Nanobody variants against a DUF413 domain-containing protein

Target sequence: MSQIQAKSFETSKKFFDDANFPRGFQRSGDFTRQQADILENMGDALKSLHEGTREAATDEEVRFVDFCQQKLEPINAVERAWAAYCKALARKQIYFTASSSASEADYENTETDD

Starting nanobody (VHH, 124 residues): EVQLVESGGGVVQPGGSLRLSCAASGFTFVAPVSEWVRQAPGKGPEWVSSIILLSNEIWYADSVKGRFTISRDNSKNTLYLQMNSLRPEDTALYYCARTGFLGGLLRGRYFDYSSQGTLVTVSS

Backbone model:
Amino acid sequence: MSQIQAKSFETSKKFFDDANFPRGFQRSGDFTRQQADILENMGDALKSLHEGTREAATDEEVRFVDFCQQKLEPINAVERAWAAYCKALARKQIYFTASSSASEADYENTETDD
Amino acid sequence: EVQLVESGGGVVQPGGSLRLSCAASGFTFVAPVSEWVRQAPGKGPEWVSSIILLSNEIWYADSVKGRFTISRDNSKNTLYLQMNSLRPEDTALYYCARTGFLGGLLRGRYFDYSSQGTLVTVSS
């Protein structure tokens, strides 16, 4: 029995994204309960690994980074939870961008400039 | 140092084609959304196309559907925009942008990283 083993995705911080999910992950309608729990408890570590600001230290973390780089398909609950988060976030970002381009307020108040 | 560098702009005649490239350097992560935005002289930014991380979802503005194709090559960390059947109204500064995971995206920073832009001019 190993008494000392690095645990994957350890972090002391709960993960929140109040700007995009103001009612939290569980109440957003975008995630299962399991996915919301994974995001809350591991999301800071997952984000850091995805962004490259945290170095992968376990086999699970190395695989997670490869999944983020689209070298691998998701095979576990952590990877699926992160994929669900990125997808939900991406849809909000695209909706915002598309709405800004199509805004009638921009049309009605815009003067032609040189 | 994180940078997005675009290329492929220029002057073409109506009906012509151009391929824009946007290469990222100084980081290895794949952003949740990668997209092309354009800004015609005297106008506000207009979203052109997006591609979503970890899915096959691709979105186009109605004004470019059927003429433009977004793609990416993750091995080269490069985003592409193939522009066919170009029209004078496609004349604009085209830049690529990638979003991060930062909060406030809907009310704060639109992009974590964006390029300076490459000019596309479509004229006779």

The site was a largely helical face of the DUF413 domain-containing protein. Binder Phe101 lay against target Lys47, His50, Glu51, Trp82 and Cys86, and binder Leu54 against Phe67, Cys68, Ala83 and Cys86. Binder Val33, Trp47, Ser50, Ile52 and Trp59 surrounded target Ile94, and binder Glu57 formed a salt bridge with Arg91. Numbering is sequential along each chain, not by an antibody scheme.

All structures and binding outcomes were computed, not measured. Each variant was built on and compared with the incumbent, the best design so far.

Introducing V30S+P32W+L54Y lowered the predicted affinity. In the incumbent, Val30 made a backbone hydrogen bond to target His50, Pro32 grazed Cys86 and Ala90, and Leu54 occupied the nonpolar patch by Phe67. The variant could not be placed reliably. Two added aromatic rings may have crowded the interface, but neither was tested alone.

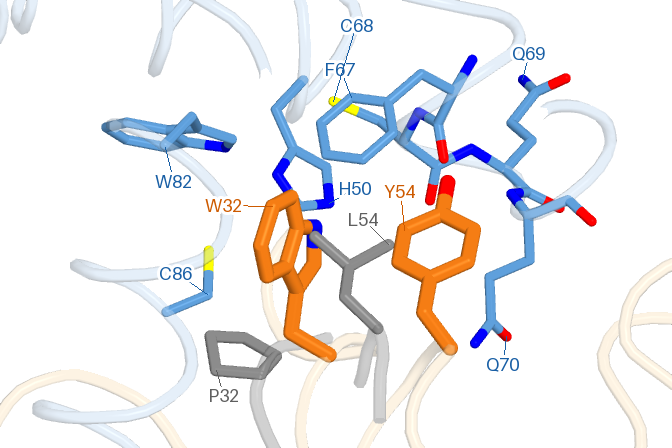
L54Y and P32W overlaid on the incumbent's pose, with old side chains gray, new ones orange, and target residues including Phe67, Cys68 and Cys86 blue. Each close-up shows one of several predicted models, with close polar atoms joined by dashes; the text counts only contacts that most of the models share.

In this model, L106I appeared to leave the binder about as good at binding. Leu106 had only brushed target Ala19, and Ile106 only brushed Phe96, while binder Val33 lost its packing on Ile94. Exchanging similar side chains at the rim seemed to matter little, and the incumbent stayed.

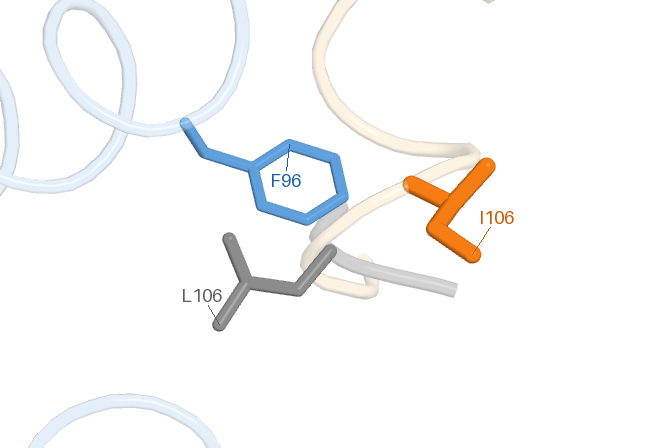
L106I near target Phe96, with the old binder overlaid on the new pose.

The expected effect of V30L+E57R+T99G on affinity was detrimental. Binder Glu57 had paired with target Arg91, Thr99 had hydrogen-bonded to Gln93, and the Val30 backbone to His50. No dependable pose emerged. Placing one arginine opposite another was a plausible cause, though it could not be separated from the other mutations.

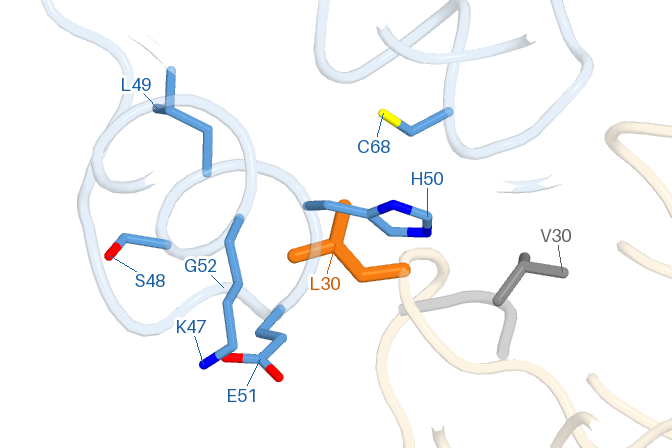
V30L overlaid on the incumbent's pose near target Lys47, His50 and Glu51.

Applied to this binder, V30N+E35L+F101Q was predicted to be detrimental to binding. Besides altering Val30, it removed the carboxylate that hydrogen-bonded to target Thr97 and the ring lying among His50, Trp82 and Cys86. Glutamine would probably replace that broad nonpolar surface poorly, but the modelled complex was too uncertain to show it.

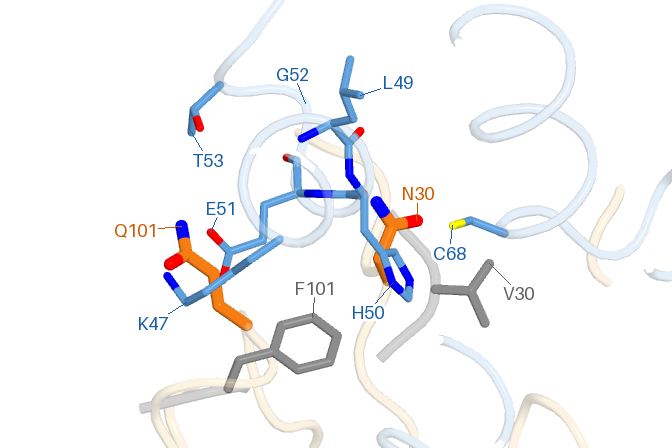
F101Q and V30N overlaid on the incumbent's pose near target Lys47, His50 and Glu51.

For predicted binding, V33Y was harmful. Binder Val33 had fitted against target Ala90, Gln93 and Ile94, and the tyrosine variant found no convincing placement. As a lone mutation, it suggested that the space against this helix was too small for an aromatic ring.

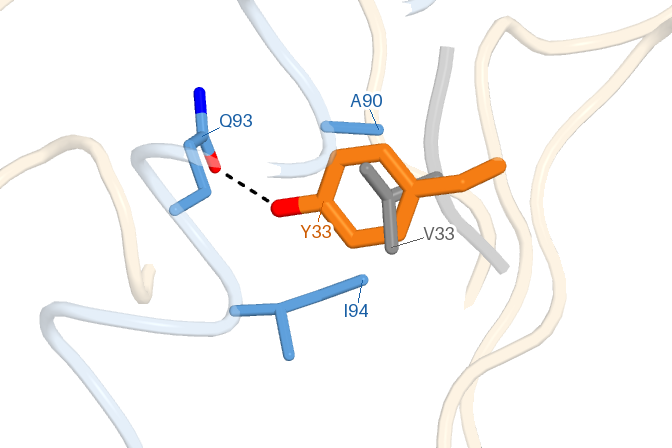
V33Y beside target Ala90, Gln93 and Ile94.

Following V33I+W59L+T99G, the target was expected to be bound about as well as by the incumbent. Ile33 kept the contacts with target Ala90, Gln93 and Ile94, and Leu59 still reached Ile94. Gly99 gave up the hydrogen bond to Gln93, while binder Pro32 gained packing on Cys86. Small gains and losses may have cancelled. The starting design remained the incumbent.

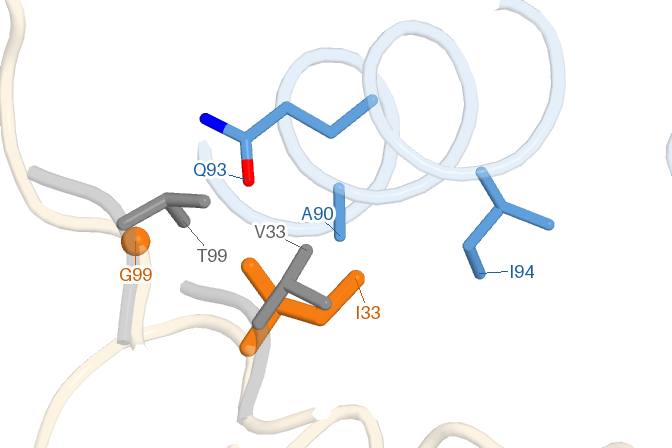
V33I and T99G beside target Ala90, Gln93 and Ile94.

Introducing E57R+L105G sharply lowered the computed affinity. Binder Leu105 had no persistent target contact, whereas Glu57 held the salt bridge to Arg91, so charge reversal was the likelier cause. The variant had no reliable pose, and extra loop flexibility from glycine could also have contributed.

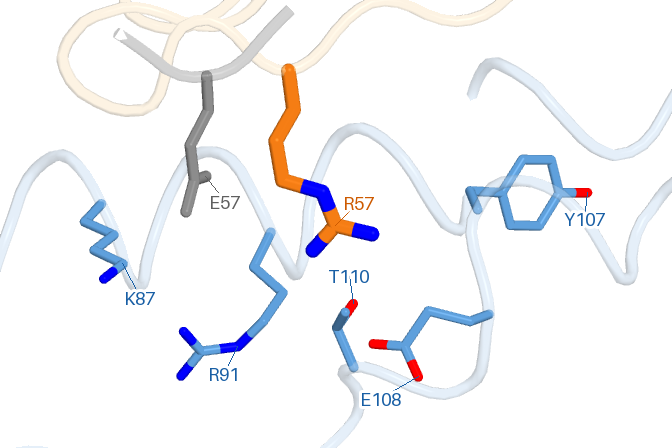
E57R with target Lys87, Arg91, Tyr107 and Glu108.

In this model, P32L+L106K appeared to leave the binder better at binding. Where Pro32 had only grazed the helix, Leu32 packed against target Cys86 and Leu89. Position 106 traded a faint contact with target Ala19 for one with target Tyr107. The binder shifted, losing Phe29's packing on His50 and Glu51 and Val30's backbone hydrogen bond. Leucine's longer nonpolar reach seemed the better explanation, although it was not isolated. Both mutations were carried forward.

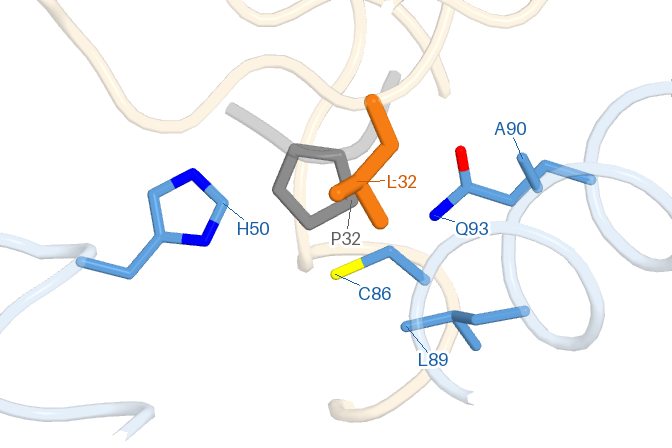
P32L among target His50, Cys86, Leu89 and Ala90.

The expected effect of L32F+L53Q+F101W on affinity was strongly detrimental. Binder Leu32 and Phe101 had both rested on target Leu89, while Leu53 only skimmed Gln70. Enlarging two neighbours at once may have overfilled their shared space, though there was no trustworthy pose to confirm this.

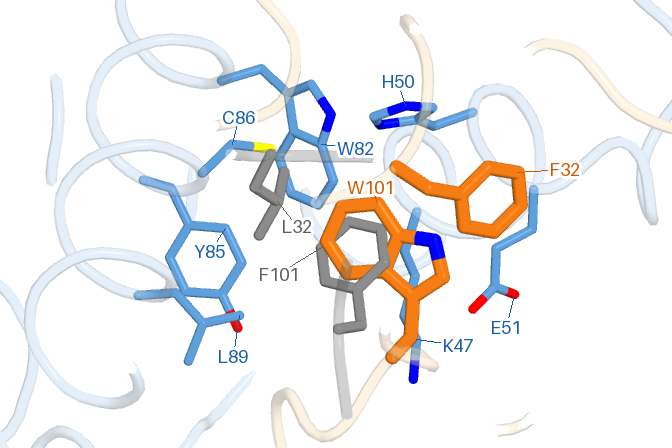
F101W and L32F among target His50, Trp82, Tyr85, Cys86 and Leu89.

Applied to the incumbent, G108P was predicted to benefit binding. Gly108 had lightly touched target Tyr107; in a shifted pose, Pro108 lay against Asp114, the target's last residue. The gain might have come from that contact or from restricting a flexible binder loop. This variant became the incumbent.

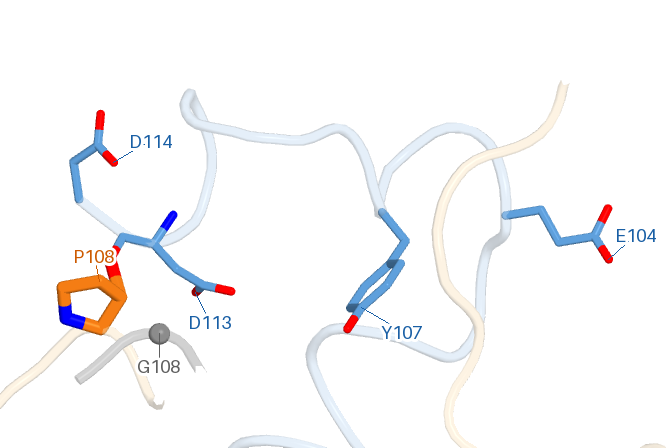
G108P with target Glu104, Tyr107, Asp113 and Asp114.

For modelled binding, T28Y+E57Q+G103T was very harmful. Binder Thr28 had scarcely reached target Gln69, and Gly103 had no lasting contact, leaving Glu57 as the only substantial contact changed. Glutamine has a similar size but no charge to pair with Arg91. That suggested the charge mattered, although the variant could not be placed and the other two mutations added bulk.

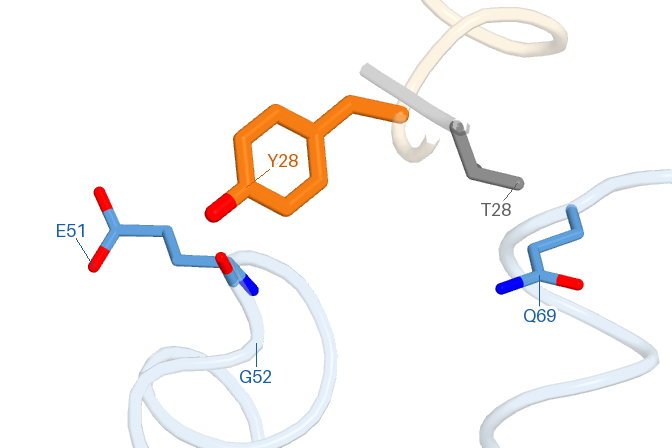
T28Y overlaid on the incumbent's pose near target Glu51, Gly52 and Gln69.

Following V30Y+E57W, the target was expected to be bound far less well than by the incumbent. Binder Val30 had by now settled against target His50 and Glu51, and Glu57 still paired with Arg91. Tryptophan could not keep that salt bridge, and tyrosine may have been too large at position 30. No credible pose distinguished these explanations.

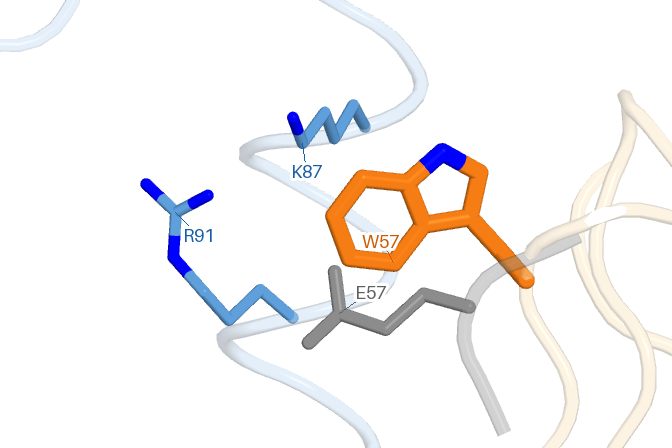
E57W beside target Lys87 and Arg91.

Introducing G104S+P108R+Y110T greatly raised the predicted affinity. Binder Tyr110 had made no consistent contact, but Thr110 formed a backbone hydrogen bond to target Gln93 and packed against Phe96. Ser104 and Arg108 held no stable contacts, so a light touch on target Asn20 and the packing on Asp114 disappeared.

The pose moved as well. Binder Val33 regained target Gln93, and Glu35 both hydrogen-bonded to and packed against Thr97. Binder Gly100 lost a backbone hydrogen bond to Gln93, and Arg109 left Thr97. A smaller residue at 110 may have let the loop sit closer to the helix, but the credit belonged to the three mutations together. All entered the new incumbent.

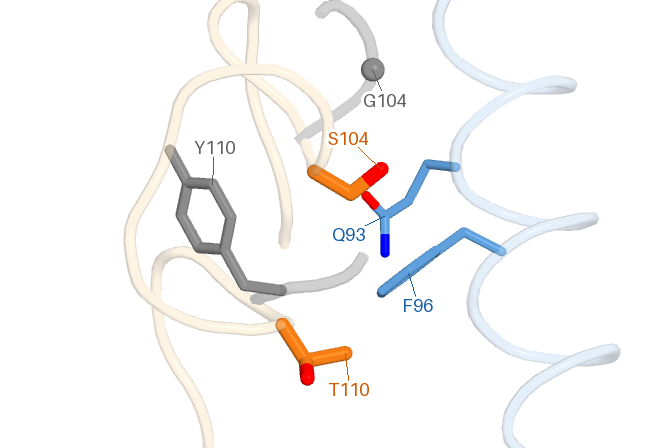
G104S and Y110T with target Gln93 and Phe96, the old binder overlaid on the new pose.

In this model, E57R+T110Y appeared to leave the binder much worse at binding. It reversed the charge facing target Arg91 and replaced the threonine that met Gln93 and Phe96. The complex was not confidently placed, and either change could have contributed.

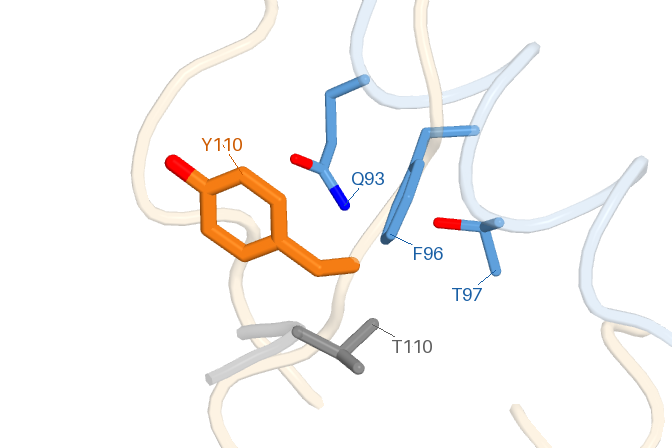
T110Y overlaid on the incumbent's pose near target Gln93, Phe96 and Thr97.

The expected effect of W59L+T99G+R107G on affinity was strongly detrimental. Binder Trp59 had covered target Arg91, Ile94 and Tyr95, whereas Leu59 reached only Ile94. The glycines removed Thr99's packing on target Gln93 and Arg107's hydrogen bond to it. In the altered pose, binder Val33 also left Gln93 and Glu35 left Thr97, and a new salt bridge from Glu57 to target Lys87 did not compensate. W59L and T99G had been tolerated earlier alongside V33I, so the difference may have lain in R107G, the absence of Ile33, or the wider role Trp59 had acquired.

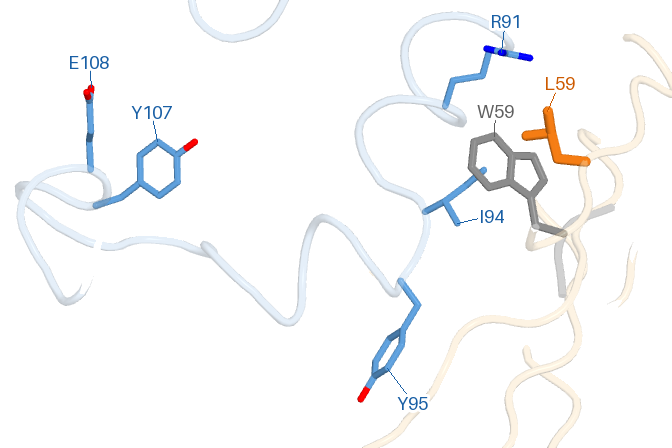
W59L beside target Arg91, Ile94 and Tyr95.

Applied to the incumbent, I52N was predicted to be highly detrimental to binding. Binder Ile52 had lain against target Lys87, Ala90 and Ile94, and the variant gave no dependable pose. Asparagine is similar in size but polar, so this single mutation suggested a need for nonpolar surface along that face of the helix.

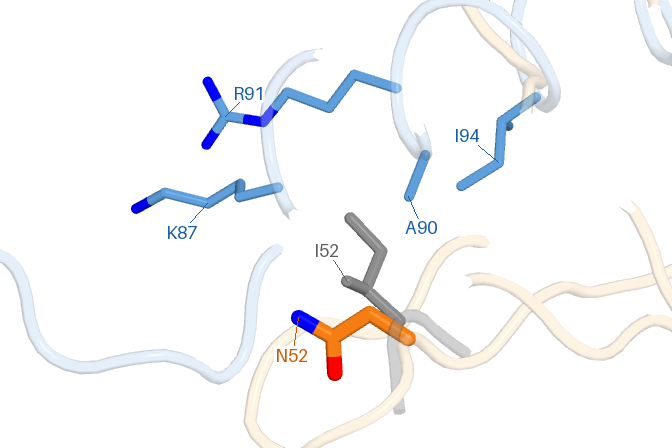
I52N overlaid on the incumbent's pose near target Lys87, Ala90, Arg91 and Ile94.

The best design was the variant made by G104S+P108R+Y110T. It differed from the start by P32L+G104S+L106K+G108R+Y110T, was predicted to bind far better, and had a confidently modelled interface.

Final sequence: EVQLVESGGGVVQPGGSLRLSCAASGFTFVALVSEWVRQAPGKGPEWVSSIILLSNEIWYADSVKGRFTISRDNSKNTLYLQMNSLRPEDTALYYCARTGFLGSLKRRRTFDYSSQGTLVTVSS

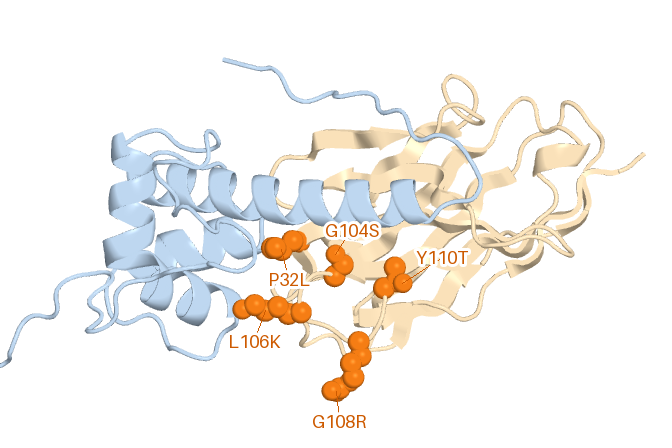
The whole final complex, with the target pale blue, the binder pale orange, and side chains that differ from the start as orange spheres.

Overall, the predictions favored close nonpolar coverage of the target's helical stretch from Trp82 to Ala98. They supported aliphatic side chains at binder positions 32, 33, 52 and 54: leucine against Cys86 and Leu89, valine or isoleucine against Ala90 and Gln93, isoleucine against Ile94, and leucine by Phe67. Aromatic rings suited the broader surfaces, with binder Phe101 between target His50 and Trp82, and binder Trp47 and Trp59 around Ile94.

Around that core, the favored design kept a negative charge at binder position 57 for target Arg91, and Glu35 for target Thr97. Binder Thr99, Arg107 and a compact Thr110 gathered at target Gln93. At the edges, binder Arg72 and Asn74 hydrogen-bonded to Gln70, and Pro45 and Trp47 made backbone hydrogen bonds to Ala102 and Ser101, though none of these positions was varied.

The clearest things to avoid, each shown by a single mutation, were tyrosine at 33 and asparagine at 52. Every variant that replaced Glu57 was also predicted to bind worse, as were those with an aromatic ring at 32 or a substitute for Phe101, but those warnings rested on combined mutations.